Biochemist: The target is a nuclear transport factor 2 family protein from Actinomycetes, and the binder is an antibody Fv, numbered sequentially along each chain.

Target: MCEGSGTVSVLDELVRMETEGWQALTTPSGADYYDEHLTANAMMAFPFGVMGREEAVESLRAGDPWASFEISEPQVVELTDDSAILVYRASAQREGAPAYTAVMTSVFVREDGRWLLAFHQQSPT

Starting design: VH: EVKLEESGGGLVQPGGSMKLSCVASRFDSSGYSFNWVRQSPEKGLEWVAQIWRKSLNYATHYAESVKGRFTISRDDSKSSVYLQMNNLRAEDTGIYYCTGYGHQNWGQGTLVTVSA VL: DIVMTQAAPSVPVTPGESVSISCRSSKSLLSFFGEIDLYWFLQRPGQSPQLLIYRLNNRASGVPDRFSGSGSGTAFTLRISRVEAEDVGVYYCMQGLYRPHTFGAGTKLELK

Computed backbone of the complex, before any changes:
Amino acid sequence: MCEGSGTVSVLDELVRMETEGWQALTTPSGADYYDEHLTANAMMAFPFGVMGREEAVESLRAGDPWASFEISEPQVVELTDDSAILVYRASAQREGAPAYTAVMTSVFVREDGRWLLAFHQQSPT
Amino acid sequence: EVKLEESGGGLVQPGGSMKLSCVASRFDSSGYSFNWVRQSPEKGLEWVAQIWRKSLNYATHYAESVKGRFTISRDDSKSSVYLQMNNLRAEDTGIYYCTGYGHQNWGQGTLVTVSA
Amino acid sequence: DIVMTQAAPSVPVTPGESVSISCRSSKSLLSFFGEIDLYWFLQRPGQSPQLLIYRLNNRASGVPDRFSGSGSGTAFTLRISRVEAEDVGVYYCMQGLYRPHTFGAGTKLELK
């Protein structure tokens, strides 16, 4: 994907962003990370419901960190110069529980030179 | 399977102190987080305190009703979790359970009676 | 604090019948991860609570498949099919999303 030592693809950028997010979710700082990296109108969609930005950050601030995660098979759909969709598989574990696995869809937009998460959806497997 | 055993309960006067112990057997406890939960006829089941695992720097959290009076701690070399209870009140009376993360394992409980 | 409400203090049942126990939360229990952090426990006479269902609809290890959980973000149901004598006791719901973790007042399952 990189042709020179300084070249980074959109896929590589978004995988880095998503990985940083998951790393933050394994620490108490997950809420702070997403408070900085969600768009103002961000939305999360799950089998059990939909939540907006405020509810998402509040639930993270209250919740317990994950024990571990793994991201695999990332793919990107570039929509515009400032928007893209990242699709990947995730496996994550809570302390003492079987792994949760899902196909993840994250829509990123670039605002003021930064990628922010605008929409996230999970398809459990 | 994790086995939890509480001890240290008994009768104490208001204003007194008591330390509860919980021994976790059959695994390395350093990778696990623990809670204290108490049960009384008046208030039912009530979460009291939590201590996170070693990888989360043993962070602690408390119910508002016990903040400043109770201290949760652990010693992983002894596979033990503790609850130091100070300035005890009548409303602290109950059966105290040690639980694992997500409350999947419960000890048999230890009775604390705070009577005037 | 999140209030967990179990409106029925007791439910009579005949062995072999099915029963449902209800619980409501004062706030949605949907997490950032799409999980509903609602738990069910059984406390049999003289025993400590035992986890039955975690995160809405997952049975804990060793729990028979006649126990099932369901619900939405604020309204939850524990269903027990083909009730057995060993199922008598007090059933508690709990939310684990927000600290403090909070429990319902319990619903006692009694044989007729």

How does it sit?

Structural biologist: All structures and outcomes here are model predictions, with no experimental measurement behind them. Light-chain CDR-L1 lies against a hydrophobic target surface that includes Leu25, Phe48 and Leu60. The heavy chain and CDR-L3 meet the target loops carrying Asp64 and Glu95.

Biochemist: What does heavy-chain S33N + light-chain F33E + light-chain G34Y do?

Structural biologist: The serine hydrogen-bonds to target Glu95, the phenylalanine packs against target Leu25, Leu60 and Trp66, and the glycine grazes target Phe46 and Phe48. The candidate ranks about level with the parent sequence, which stays. The tyrosine adds broad packing, but the asparagine loses the side-chain hydrogen bond and the glutamate puts charge among hydrophobic residues, so the effects may cancel.

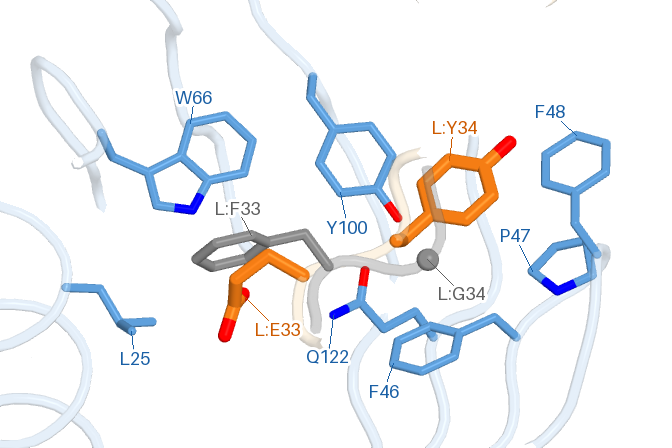
Light-chain F33E + G34Y near target Leu25, Phe46, Phe48 and Trp66, with old side chains gray, new ones orange and target residues blue. The close-ups each come from a single predicted structure, whose polar contacts are dashed; the description keeps to bonds found in a majority of the models.

Biochemist: And light-chain S31A + F33M + A60L?

Structural biologist: Ser31 brushes target Phe46, Met51 and Ser59, Phe33 sits as before, and Ala60 has no steady contact. This candidate ranks better and becomes the parent sequence. The methionine packs against target Trp22 and Leu25, while the other two make little or no contact. Its flexibility may suit that hydrophobic site, though no mutation is isolated.

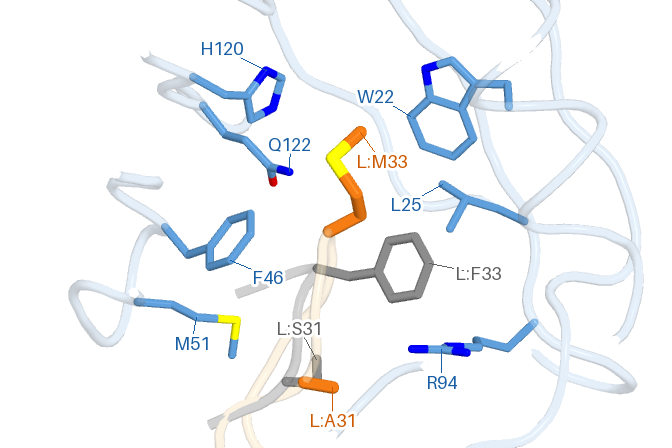
Light-chain F33M + S31A near target Trp22, Leu25, Phe46 and Met51.

Biochemist: What about heavy-chain W52Q + heavy-chain R53M + light-chain R55T?

Structural biologist: The tryptophan covers target Pro28, Asp64 and Pro65. Heavy-chain Arg53 bonds to target Glu95 and the Trp66 backbone, while light-chain Arg55 lies against the like-charged target Arg94. The calculation strongly disfavors the change. The glutamine hardly reaches the target, the methionine meets only target Ala67, and the threonine loses contact. Losing the ring and salt bridge probably outweighs any relief from repulsion.

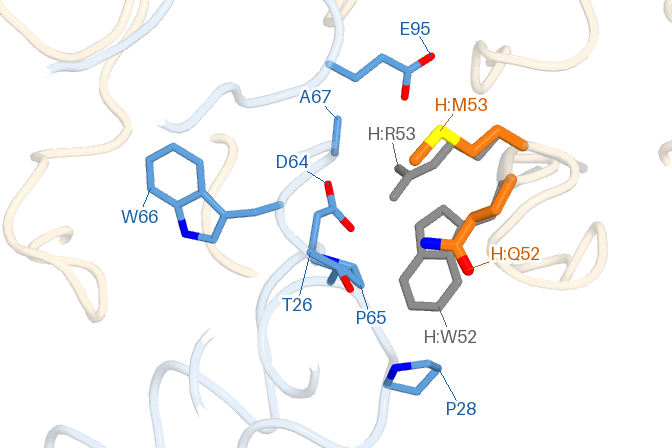
Heavy-chain W52Q + R53M near target Pro28, Asp64, Pro65, Trp66 and Glu95.

Biochemist: How does heavy-chain W52Y + light-chain M33L fare?

Structural biologist: Besides packing, the tryptophan hydrogen-bonds to target Asp64; the methionine touches target Trp22 and Leu25. The prediction is essentially unchanged, so neither is kept. Tyrosine retains the Asp64 bond, and leucine retains the packing while adding target Trp66 and a backbone bond to target Gln122. Both look like workable substitutes.

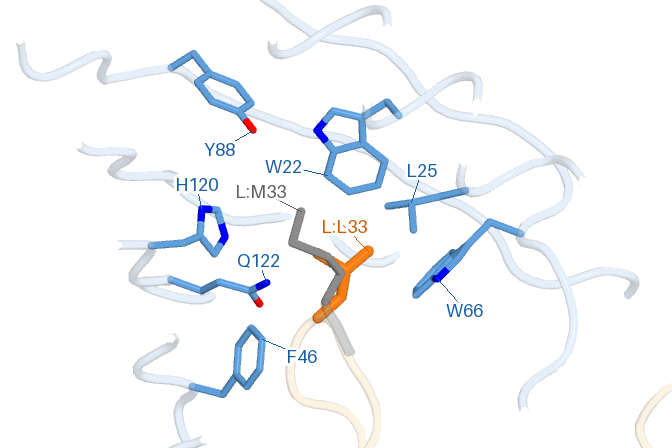
Light-chain M33L near target Trp22, Leu25, Trp66 and Gln122.

Biochemist: What happens with light-chain G34F?

Structural biologist: The glycine only skims target Phe46. The candidate comes out even, and the parent sequence stands. The ring packs against target Trp66 and Tyr100, and the contacts don't explain why that brings no gain.

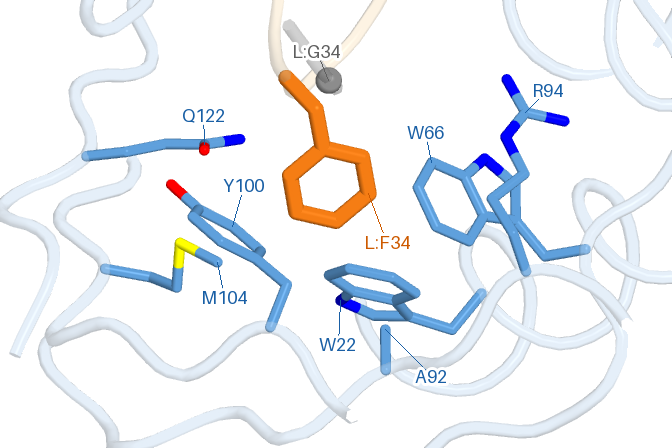
Light-chain G34F near target Trp66, Arg94 and Tyr100.

Biochemist: And light-chain H101Y?

Structural biologist: This CDR-L3 histidine has no stable contact with the target. The mutation is predicted to strengthen binding and is carried forward. Tyrosine hydrogen-bonds to target Asp64, probably because its longer side chain brings a donor within reach of the carboxylate.

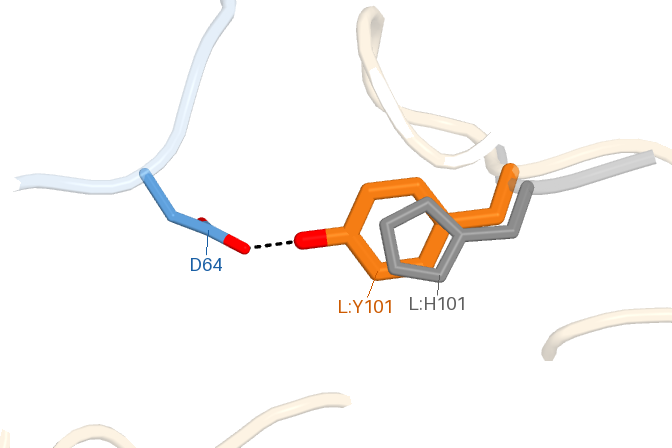
Light-chain H101Y beside target Asp64.

Biochemist: What about heavy-chain L56R + light-chain Y98L?

Structural biologist: The leucine rests on target Pro65, and the tyrosine lies along target Glu58, Ser59 and Ala62. The pair comes out far behind in the prediction. Arginine gains hydrogen bonds to the target backbone at Thr26 and Trp66, but the new leucine retains only Ala62, and heavy-chain Trp52 loses its bond to target Asp64. Those losses may outweigh the gains.

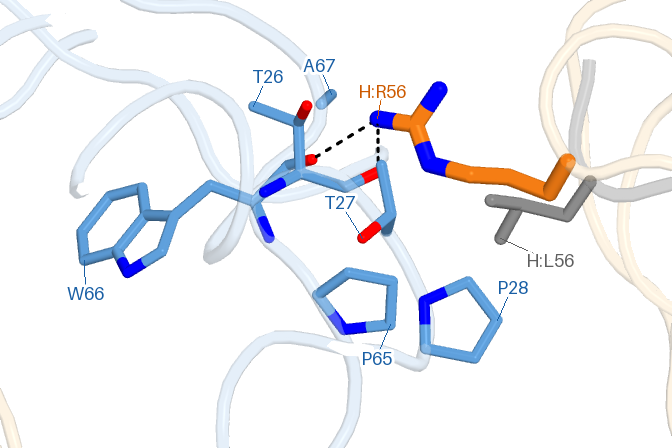
Heavy-chain L56R near target Thr26, Pro28, Pro65 and Trp66.

Biochemist: And heavy-chain S33A + light-chain Y98L?

Structural biologist: The serine holds target Glu95 through both backbone and side chain, and the tyrosine sits as just described. This ranks much worse. Alanine keeps only the backbone bond, heavy-chain Arg53 loses its Glu95 salt bridge, and leucine again touches only target Ala62. Two large drops sharing Y98L suggest the ring matters, without isolating it.

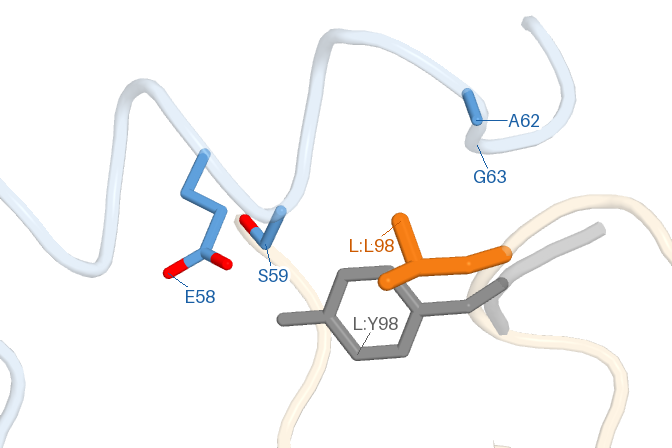
Light-chain Y98L near target Glu58, Ser59 and Ala62.

Biochemist: What does light-chain R99K do?

Structural biologist: The arginine forms a salt bridge with target Asp64 and a hydrogen bond to the target's Ala62 backbone. The ranking barely moves, so arginine stays. Lysine keeps only the salt bridge, suggesting that charge matters more than the backbone bond.

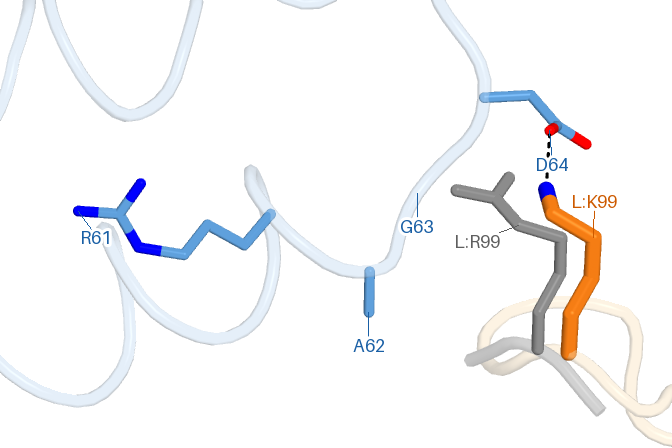
Light-chain R99K near target Ala62 and Asp64.

Biochemist: How about heavy-chain Y101H?

Structural biologist: In the parent sequence, this CDR-H3 tyrosine packs against target Gly96. The calculation has no real preference, and the mutation is not kept. Histidine hydrogen-bonds to target Asp64 while heavy-chain Trp52 stops doing so, perhaps trading one bond for another.

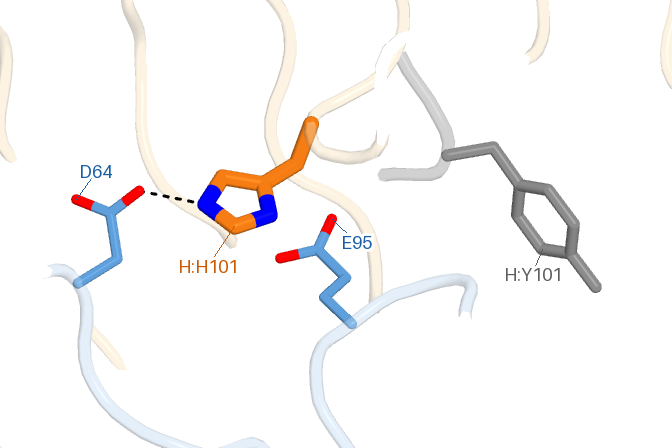
Heavy-chain Y101H near target Asp64 and Glu95, with the old binder overlaid on the new pose.

Biochemist: And heavy-chain S33Y?

Structural biologist: The serine's hydroxyl and backbone both bond to target Glu95. The swap is predicted to impair binding. Tyrosine packs against Glu95 and keeps the backbone bond, but the side-chain bond disappears, as do the heavy-chain Arg53 salt bridge and the heavy-chain Trp52 bond to target Asp64. The ring probably crowds this polar network.

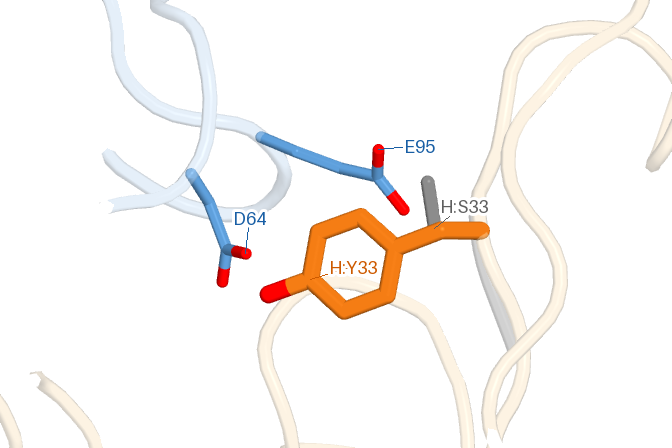
Heavy-chain S33Y near target Asp64 and Glu95.

Biochemist: What about heavy-chain R53S + light-chain I36F + light-chain L56F?

Structural biologist: The arginine links target Glu95 and the Trp66 backbone, while the isoleucine and leucine both touch target Phe48. The candidate is disfavored by the calculation. Both new rings still meet Phe48, but serine makes no lasting contact. The missing arginine bonds are a plausible cause, though the rings could contribute.

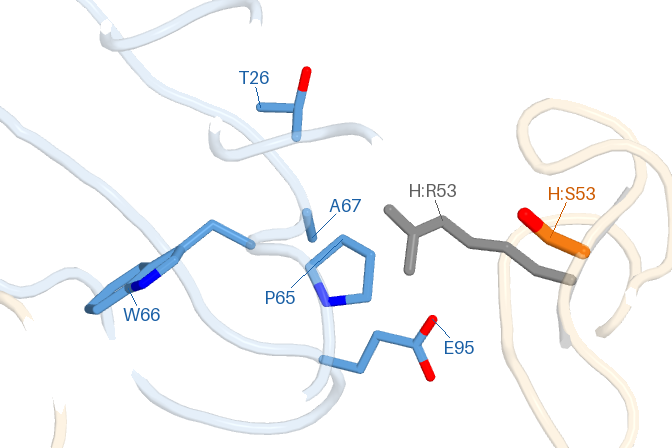
Heavy-chain R53S near target Trp66 and Glu95.

Biochemist: How does heavy-chain S33G + light-chain Y98N compare?

Structural biologist: The serine bonds to target Glu95, and the tyrosine spans target Glu58, Ser59 and Ala62. Together the mutations rank worse. Glycine keeps only the backbone bond, and asparagine reaches only Ala62, so either loss could be responsible.

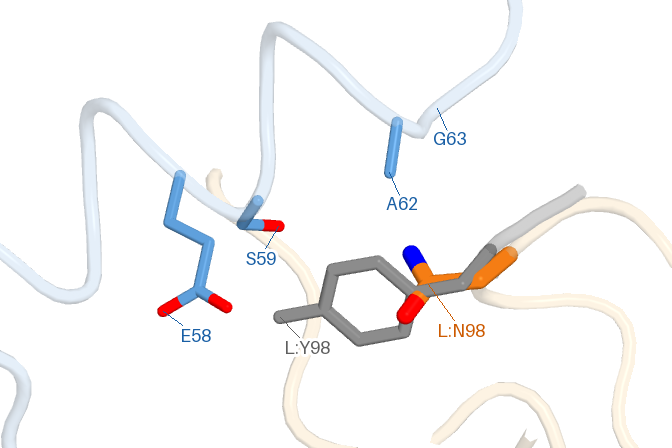
Light-chain Y98N near target Glu58, Ser59 and Ala62.

Biochemist: And heavy-chain W52Y + Y101R?

Structural biologist: Trp52 packs against target Pro28 and Pro65 and bonds to target Asp64; Tyr101 touches target Gly96. This candidate comes out ahead in the prediction and becomes the parent sequence. Tyr52 keeps the hydrogen bond and packs against Asp64 and Pro65, while Arg101 just grazes target Glu95 and Gly96. Positive charge near the acidic loops may help, but the contacts don't settle it, and W52Y appeared earlier in a neutral pair.

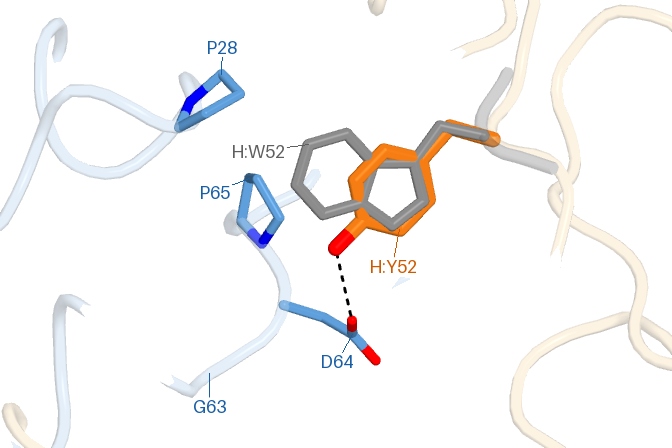
Heavy-chain W52Y near target Pro28, Asp64 and Pro65.

Biochemist: What does light-chain I36F + R99F do?

Structural biologist: The isoleucine touches target Phe48, and the arginine bonds to target Ala62 and Asp64. The pair is predicted to weaken binding sharply. Phe36 still meets Phe48, but Phe99 loses the salt bridge, and heavy-chain Tyr52 also lets go of Asp64. Since lysine was tolerated at 99, lost charge is a likely cause, though I36F may share the blame.

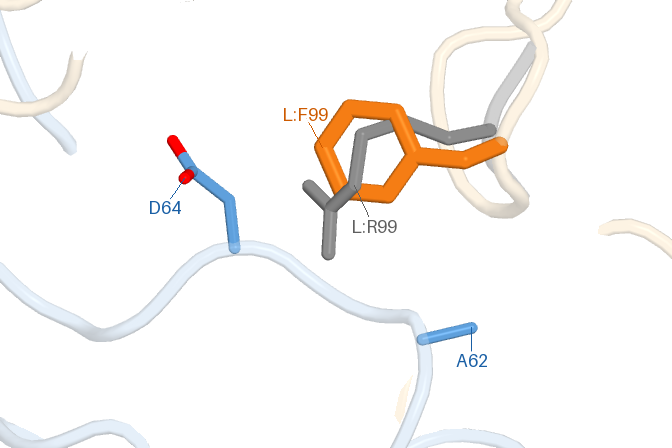
Light-chain R99F near target Ala62 and Asp64.

Biochemist: And light-chain F32L?

Structural biologist: The phenylalanine nestles among target Leu25, Tyr34, Ala56 and Leu60, with its backbone bonded to target Ser59. The candidate ranks far worse. Leucine picks up target Met44 and Met51 but loses Leu25, Ala56 and the backbone bond. It probably cannot fill the pocket as the ring does.

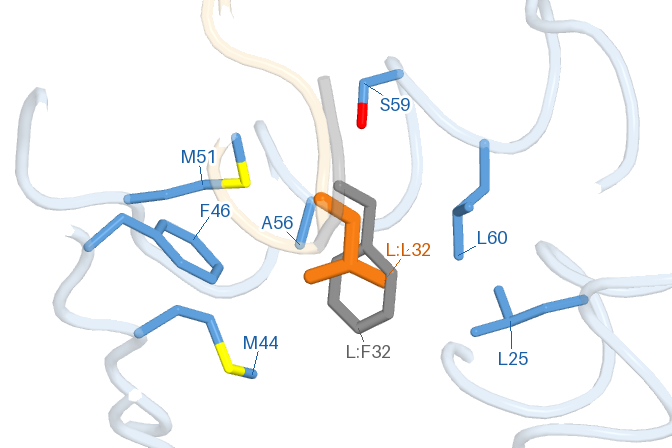
Light-chain F32L near target Leu25, Met44, Ala56, Ser59 and Leu60.

Biochemist: Which design is best overall?

Structural biologist: The one carrying heavy-chain W52Y + Y101R and light-chain S31A + F33M + A60L + H101Y. It ranks far better than the start, and its interface is confidently predicted.

Final design: VH: EVKLEESGGGLVQPGGSMKLSCVASRFDSSGYSFNWVRQSPEKGLEWVAQIYRKSLNYATHYAESVKGRFTISRDDSKSSVYLQMNNLRAEDTGIYYCTGRGHQNWGQGTLVTVSA VL: DIVMTQAAPSVPVTPGESVSISCRSSKSLLAFMGEIDLYWFLQRPGQSPQLLIYRLNNRLSGVPDRFSGSGSGTAFTLRISRVEAEDVGVYYCMQGLYRPYTFGAGTKLELK

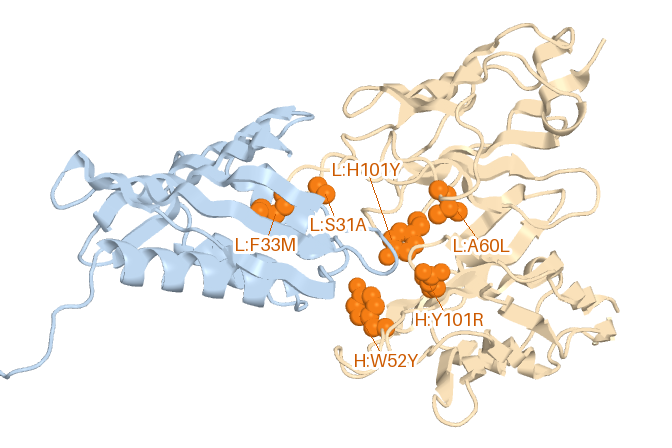
The final complex, with the target pale blue, the binder pale orange and side chains that differ from the start as orange spheres.

Biochemist: So what does this target want from a binder?

Structural biologist: On the hydrophobic face, the predictions favor phenylalanine at light-chain 32, with methionine or leucine at light-chain 33 against target Trp22 and Leu25. Tyrosine at light-chain 98 also seems important, although it is never changed alone.

Around target Asp64, they favor a positive charge at light-chain 99, tyrosine at light-chain 101 and an aromatic hydrogen-bond donor at heavy-chain 52. Target Glu95 appears best served by a small serine at heavy-chain 33 and arginine at heavy-chain 53. Arginine at heavy-chain 101 is favored as part of a pair.

Avoid shrinking the rings at light-chain 32 and 98, crowding heavy-chain 33, or removing the charges that pair with the two acidic target residues. Extra packing alone, as at light-chain 34, need not improve predicted binding.